# A nanobody against a Sporolactobacillus ImmA/IrrE peptidase

The starting design was a 116-residue nanobody (VHH), modelled with all three of its CDR loops against the target, an ImmA/IrrE family metallo-endopeptidase from Sporolactobacillus. All structures and binding changes described here were computed, and none was confirmed by experiment.

Target sequence: MSSRIDQIVAAHIKRFKTNDPFKIAAANNIMVKFWTFSNNEVFGIYRYERRNRFVFINRNLPISQQIFTCGHEVFHALYHTRMNTLFLSKNTLYPVGRFEREASEYSTKLLLYGISKNSDMTKESVCKEYGIPYEMQQYM

Starting design: EVQLVESGGGQVETGGSLRLSCQASGSVSSIFYMAWFRQRPGKEREFVATILSSVPLTTYGSSVKGRFTISRDNAKSTVYLQMNSLKPEDTAVYYCYARQGGGRSWGQGTQVTVSS

Predicted starting complex, target first:
């Protein structure tokens, strides 16, 4: 049985012909910027300002984590549009609120769409390579 | 689905320069980012540099920052690594890598040798 997030990911792949979150952001007129945060525990921020949707990504993250963060924030831009959100390192509060969990679940499933299941890689190894937080393994 | 061919390796003296090229073919529009890795003798592959295809962002490994520059020519589907101020420690096989929707690709590698 497909979850709501599974259905959204499938629809986005069909509509945008890509699972690249930067391309999905551009197709939806979401402004993506790279920013130096004073707190390196900040992965990114989503802001809704004057009818514009802004995604700020910590430029000091490894590239795989920047890609994951982009998918996370793009979900906020599309489905939590009027909210201003802050994405922190996975060592923040647990359980994470529903909105943050949905955004991370979306990014996880988006980035792993179409990956072969014949791989010898463990879920942990895939998460490390693709910048996916360890706790997202449950959605793999 | 994406094939990568490296070129530009060779032998150079300490302090010299080389420029590596990596040409992508096949489903190149699906590439998220391209990168260079290297494998020094007896070591595991290590990250050198990355360039995203959709936004102007580059990232470098700490041992090469300030000496190496990654760039791309989208019309040729080619990524370059300009290597300046080369040291013997830069001797390695350099591999091109592409992360794409549904997978990843590696090139066959090109040898760079920096003599004392």
């Amino acid at each position: 049985m497909s979850s709501r997030i599974d259905q959204i990911v499938a629809a986005h792949i069909k509509r945008f012909k890509t699972n690249d979150p930067f391309k999905i952001a551009a197709a939806n007129n979401i402004m993506v910027k790279f920013w130096t945060f004073s707190n390196n525990e900040v992965f990114g921020i989503y802001r809704y300002e004057r009818r514009n949707r802004f995604v700020f990504i910590n430029r000091n993250l490894p590239i795989s984590q920047q890609i994951f963060t982009c998918g996370h924030e793009v979900f906020h831009a599309l489905y939590h549009t009027r909210m201003n959100t802050l994405f922190l390192s996975k060592n923040t509060l647990y359980p994470v609120g529903r909105f943050e969990r949905e955004a991370s679940e979306y990014s996880t499933k988006l980035l792993l769409y179409g990956i072969s299941k014949n791989s010898d890689m463990t879920k942990e190894s895939v998460c490390k390579e693709y910048g996916i937080p360890y706790e997202m393994q449950q959605y793999m | 689905e994406v094939q990568l061919v490296e070129s530009g390796g060779g032998q150079v003296e300490t302090g010299g320069s080389l420029r590596l090229s990596c040409q992508a073919s096949g489903s190149v529009s699906s590439i998220f980012y391209m990168a260079w890795f290297r494998q020094r003798p007896g070591k595991e592959r290590e990250f050198v540099a990355t360039i995203l295809s959709s936004v102007p962002l580059t990232t470098y490994g700490s041992s090469v920052k300030g000496r190496f520059t990654i760039s791309r020519d989208n019309a040729k589907s080619t990524v370059y690594l300009q290597m300046n101020s080369l040291k013997p420690e830069d001797t390695a096989v350099y591999y091109c890598y592409a992360r794409q929707g549904g997978g990843r690709s590696w090139g066959q590698g090109t040898q760079v040798t920096v003599s004392s």

Numbering runs sequentially along each chain and follows no antibody scheme. In CDR1, Ser29 made a backbone hydrogen bond to target Lys23, while Phe32 and Tyr33 supplied aromatic packing. In CDR2, Thr50, Leu52, Val55 and Leu57 covered the target's hydrophobic Phe22, Phe34 and Ile63, and Ser54 hydrogen-bonded to its Asp20. In CDR3, Tyr97 and Arg104 engaged target Glu129, and Arg99 lay against target Tyr130.

## The CDR1 aromatics and CDR3

Trial 1 made Phe32Glu+Arg99Leu. Phe32 had rested on target Asn19 and Asp20, and Arg99 on Tyr130. When these substitutions were made, predicted binding went down, and the starting design remained the incumbent, the best design so far. The variant could not be placed reliably. A carboxylate beside target Asp20 may have been repelled, but the two substitutions were not separated.

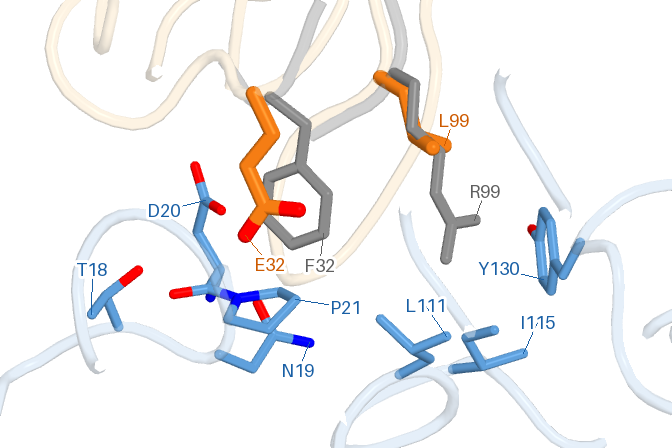
Phe32Glu+Arg99Leu laid onto the earlier pose near target Asn19, Asp20 and Tyr130, with old side chains gray, new ones orange and target residues blue. Dashes in these pictures mark polar contacts in a single prediction; the text follows the consensus of the predictions, so the two can differ.

Trial 2 made Tyr33Glu+Gly102Asp. Tyr33 had packed against target Ile63 and Ile67, while Gly102 grazed Asn19 and the loop from Tyr113 to Ile115. Binding under this pair was predicted to be impaired, and it was dropped. No dependable pose emerged, though replacing a ring with a short, charged side chain beside two isoleucines could have cost packing.

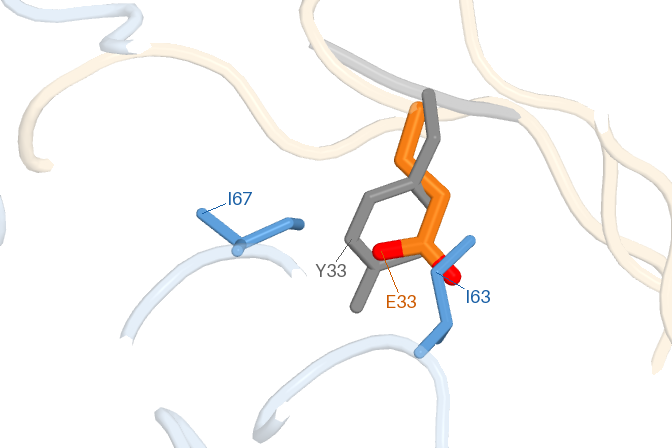
Tyr33Glu laid onto the earlier pose beside target Ile63 and Ile67.

Trial 3 made Tyr33Arg+Gly101Leu, replacing the same tyrosine on target Ile63 and Ile67 and a glycine that brushed Asn19. The sequence containing both was predicted to bind far more tightly and became the incumbent. Arg33 hydrogen-bonded to target Ser64, and Leu101 packed against Ile13 and Asn19.

Elsewhere, binder Gly102 gained a backbone-to-backbone hydrogen bond with target Tyr113, Ser54 reached target Lys23, and Leu57 reached target Ile63. Phe32 lost touch with target Asn19, and Val55 with target Phe34. Arginine's reach and leucine's nonpolar bulk may both have helped seat the loops, but neither could be credited alone.

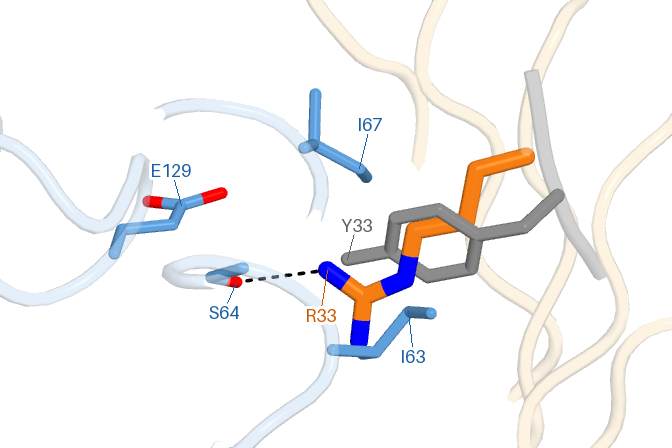
Tyr33Arg with target Ile63, Ser64, Ile67 and Glu129.

## The CDR3 glycines and the edge of CDR2

Trial 4 made Gly102Lys, at the residue whose backbone bonded to target Tyr113. Taken on its own, the substitution appeared to strongly disfavor predicted binding and was discarded. The variant had no trustworthy placement. This position probably lacked room for a side chain or needed a backbone shape that glycine adopts most easily.

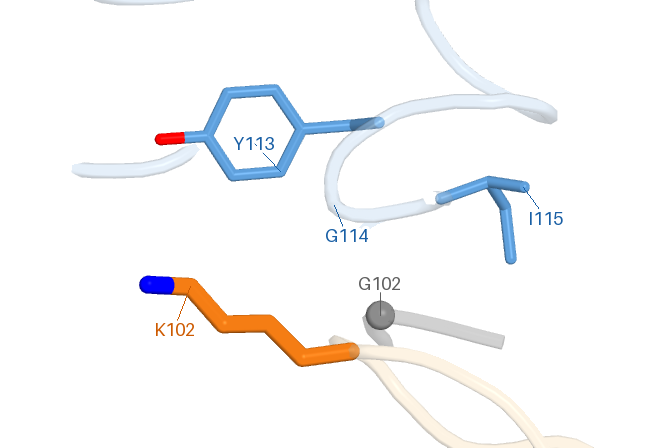
Gly102Lys beside target Tyr113, Gly114 and Ile115.

Trial 5 made Leu57Gln+Gly103Trp+Arg104Tyr. Leu57 had lain on target Phe34 and Ile63, Gly103 had skimmed Ile115 and Tyr130, and Arg104 had formed a salt bridge with Glu129. This form of the binder was predicted to grip much less tightly, so the incumbent stood. Its contacts were uncertain. Added polarity on a hydrophobic patch, a bulky indole and a lost charge were all plausible causes.

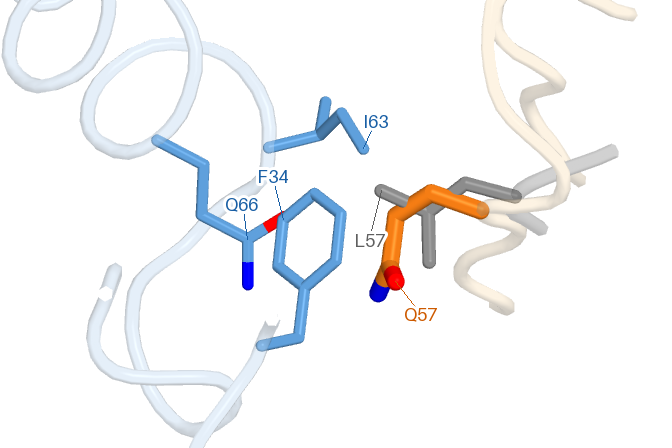
Leu57Gln with target Phe34, Ile63 and Gln66.

## Side chains in CDR1 and CDR3

Trial 6 made Phe32Tyr, where the incumbent's ring touched target Asp20 and Ile67. With this substitution, predicted binding went up, and the variant became the incumbent. Tyr32 kept both contacts, and binder Arg99 gained a hydrogen bond to target Ser64. Tyrosine may have suited these partly polar surroundings while preserving ring packing, although it made no hydrogen bond of its own to the target.

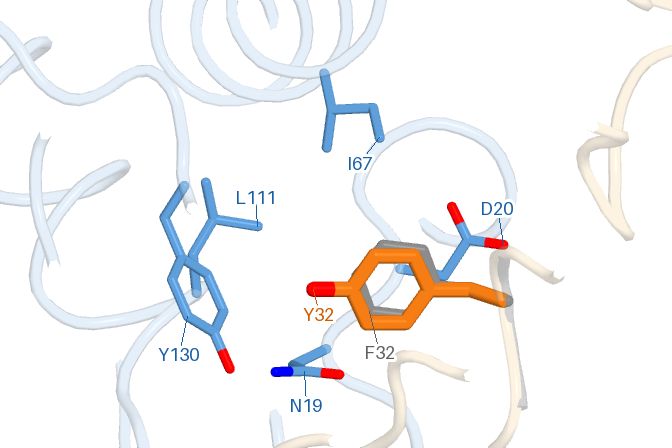
Phe32Tyr among target Asn19, Asp20, Ile67, Leu111 and Tyr130.

Trial 7 made Tyr97Phe. Tyr97 had both packed against target Glu129 and hydrogen-bonded to it. Computed binding under this substitution was severely impaired, and tyrosine stayed. Phe97 scarcely reached the glutamate. Binder Arg99 now formed a salt bridge with Glu129 and a hydrogen bond to target Tyr130, while both it and Arg33 lost their bonds to target Ser64. The tyrosine hydroxyl therefore seemed to organize a wider polar network, whose loss a new salt bridge did not offset.

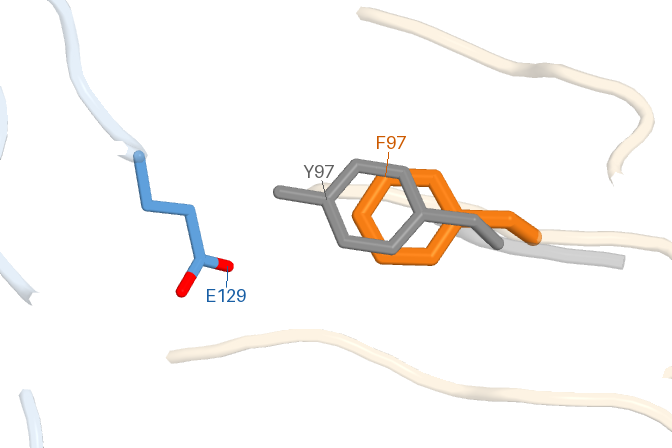
Tyr97Phe beside target Glu129.

Trial 8 made Val28Thr+Ser53Ala+Gln100Phe, one substitution in each CDR. Val28 and Ser53 had no persistent target contact, and Gln100 only brushed target Asn19. The sequence containing all three bound more tightly in the prediction and became the incumbent. Thr28 and Ala53 still made no steady contact, and Phe100 stayed marginal at Asn19, so the contacts did not explain the gain.

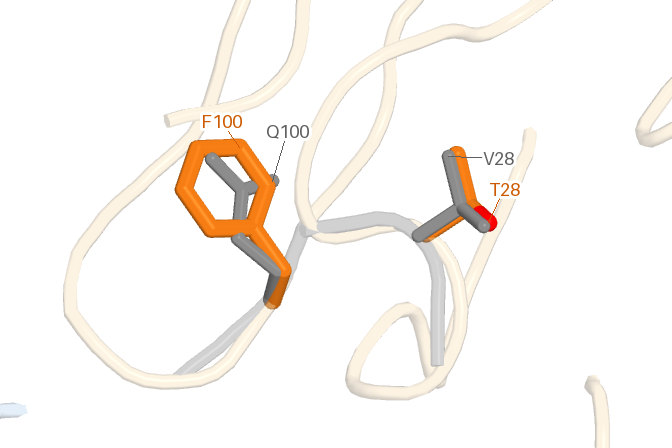
Gln100Phe and Val28Thr, with no target residue near enough to be drawn.

## The CDR3 glycines and the face of CDR2

Trial 9 made Gly103Ile, where glycine had lightly touched target Ile115 and Tyr130. By itself, the substitution appeared to weigh heavily against computed binding and was not kept. No reliable pose was found. A branched side chain may have crowded the target or distorted CDR3, since light contact need not mean spare room.

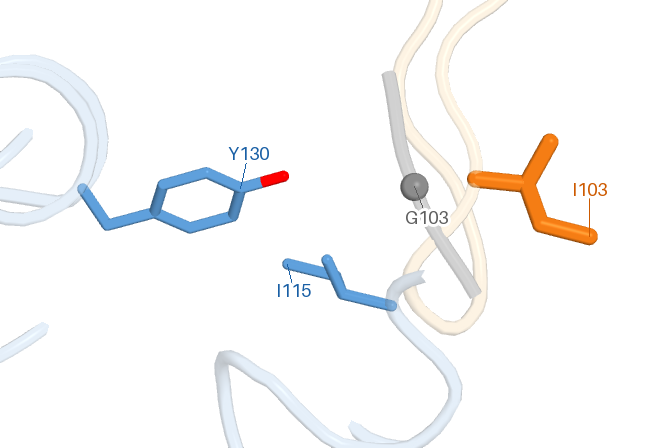
Gly103Ile near target Ile115 and Tyr130.

Trial 10 made Leu57Phe+Gly102His. Leu57 had contacted target Phe34 and Ile63, and Gly102 had bonded to the backbone of target Tyr113. This form was expected to grip far less tightly and was set aside. Its position on the target was unresolved. Given trial 4, losing Gly102 could have been enough, which left the effect of Phe57 unknown.

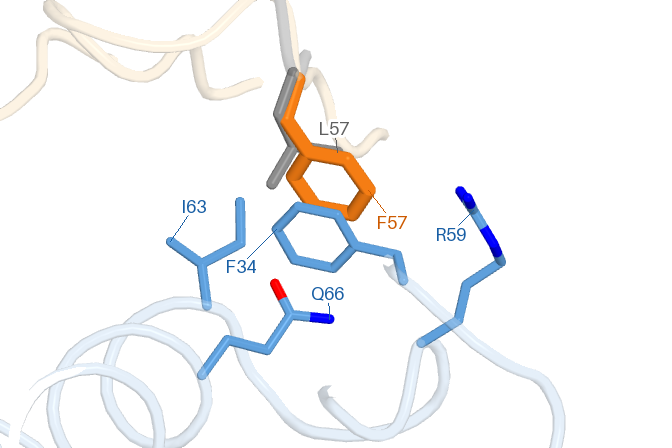
Leu57Phe with target Phe34, Arg59, Ile63 and Gln66.

Trial 11 made Gly102Ala+Gly103Ser, at the glycine bonded to target Tyr113 and its neighbor near target Ile115 and Tyr130. When both were replaced, predicted binding fell sharply, and the incumbent stayed. The variant could not be confidently positioned. That even small side chains fared so poorly suggested a very close fit, or a need for glycine's backbone freedom, at one or both positions.

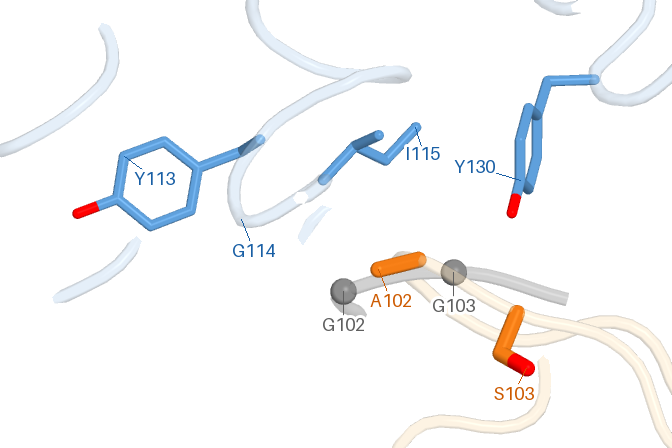
Gly102Ala+Gly103Ser beside target Tyr113, Gly114, Ile115 and Tyr130.

Trial 12 made Ser54Leu. Ser54 had hydrogen-bonded to target Asp20 and rested against Lys23. Modelled binding under this substitution was greatly impaired, and serine was retained. The new contacts could not be established. Leucine has no hydroxyl to offer the aspartate, and its nonpolar bulk probably fitted badly beside two charged residues.

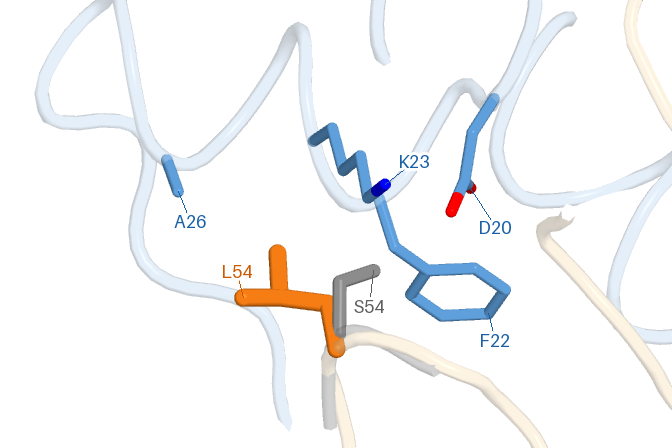
Ser54Leu with target Asp20, Phe22, Lys23 and Ala26.

Trial 13 made Val55Leu+Gly102Tyr+Gly103Asn. In the incumbent, Val55 touched target Phe22 and once again Phe34, Gly102 bonded to Tyr113, and Gly103 grazed Ile115 and Tyr130. The sequence containing these substitutions was predicted to bind far more loosely and was dropped. It yielded no convincing pose. The missing glycines were the likeliest cause, so little could be inferred about Leu55.

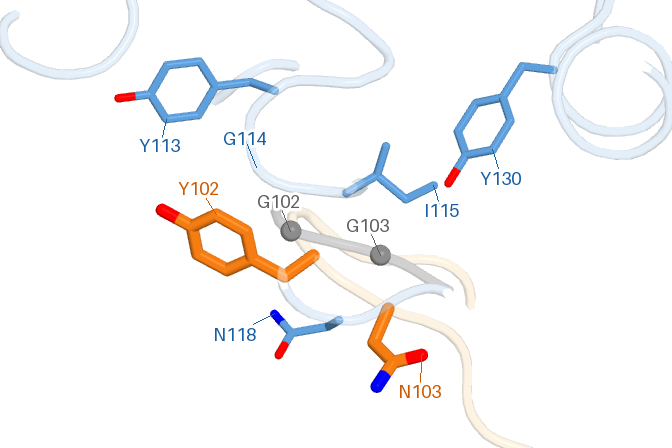
Gly102Tyr+Gly103Asn near target Tyr113, Gly114, Ile115, Asn118 and Tyr130.

Trial 14 made Leu52Tyr+Phe100Leu+Gly103Glu. Leu52 had nestled among target Phe22, Ile63 and Ile67, while Phe100 skirted Asn19 and Gly103 skirted Ile115 and Tyr130. Taken together, the substitutions appeared to strongly disfavor predicted binding and were not carried forward. The modelled complex was too uncertain to interpret. Tyrosine may have overfilled the hydrophobic patch, but replacing Gly103 could also have explained the loss.

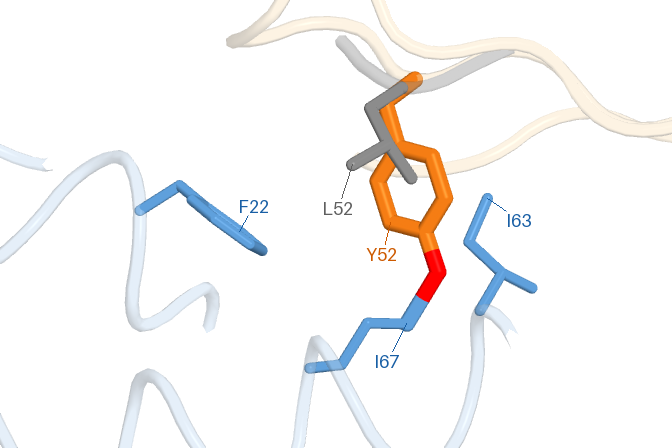
Leu52Tyr among target Phe22, Ile63 and Ile67.

## Around target Ile63 and Ser64

Trial 15 made Val55Met+Thr59Ile. Val55 had leaned on target Phe22 and Phe34, and Thr59 had just reached Ile63. This form was predicted to grip about as tightly as the incumbent, which was kept. Met55 held both phenylalanine contacts, and Ile59 packed against target Ile63. This part of the patch seemed to tolerate other hydrophobic side chains without rewarding the extra contact.

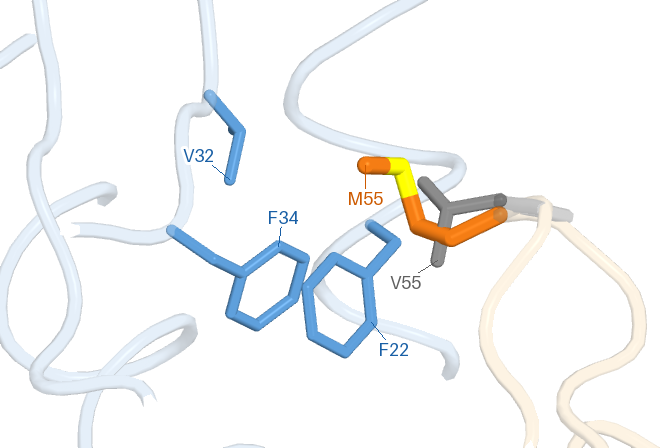
Val55Met with target Phe22, Val32 and Phe34.

Trial 16 made Arg99Ser+Phe100Leu. Arg99 had hydrogen-bonded to target Ser64 and lain against Tyr130, while Phe100 brushed Asn19. With this pair in the binder, predicted binding went down steeply, and the incumbent remained. Ser99 had no lasting target contact, and Leu100 only grazed Asn19. Binder Arg33 also lost its bond to Ser64, although Thr59 gained packing on target Ile63. The contacts pointed to the missing arginine as the likelier cause, but it was not tested alone.

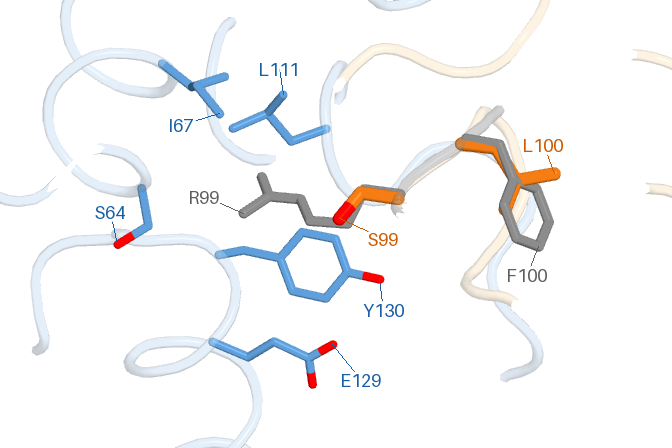
Arg99Ser+Phe100Leu with target Ser64, Ile67, Leu111, Glu129 and Tyr130.

## The whole interface

The best design overall came from trial 8 and carried Val28Thr+Phe32Tyr+Tyr33Arg+Ser53Ala+Gln100Phe+Gly101Leu. It was predicted to bind far better than the starting design, and its interface was modelled with confidence.

Final design: EVQLVESGGGQVETGGSLRLSCQASGSTSSIYRMAWFRQRPGKEREFVATILASVPLTTYGSSVKGRFTISRDNAKSTVYLQMNSLKPEDTAVYYCYARFLGGRSWGQGTQVTVSS

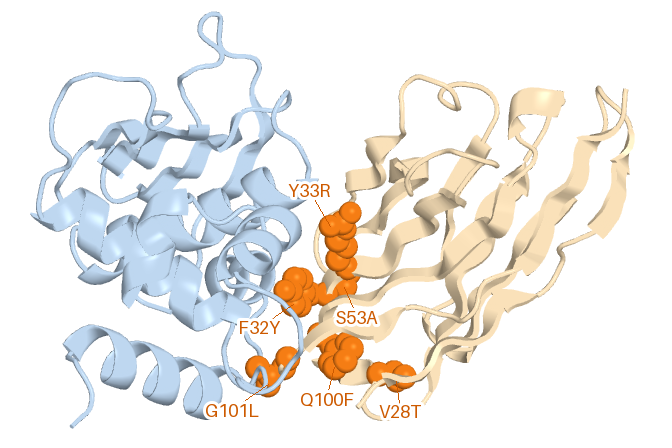
The final complex, with the target pale blue, the binder pale orange and side chains that differ from the start as orange spheres.

The predictions favored a binder that covered the target's Phe22, Phe34, Ile63 and Ile67 with hydrophobic side chains at positions 52, 55 and 57, supported by Thr50, with some latitude at 55 and 59. Beside target Asp20, they preferred tyrosine to phenylalanine at 32 and a small hydrogen-bonding serine to leucine at 54.

They also favored a polar network, with binder Arg33 and Arg99 reaching target Ser64, and the Tyr97 hydroxyl and Arg104 charge engaging target Glu129. Leu101, introduced together with Arg33, supplied packing against target Ile13, Asn19 and Tyr113. Next to it, glycines were preferred at 102 and 103, the first bonding to the target's backbone.

The changes most clearly disfavored were adding a side chain at either glycine, removing the Tyr97 hydroxyl and putting hydrophobic bulk at 54. On the weaker evidence of combined substitutions, the predictions also argued against acidic residues at 32 or 33 and against giving up Arg99.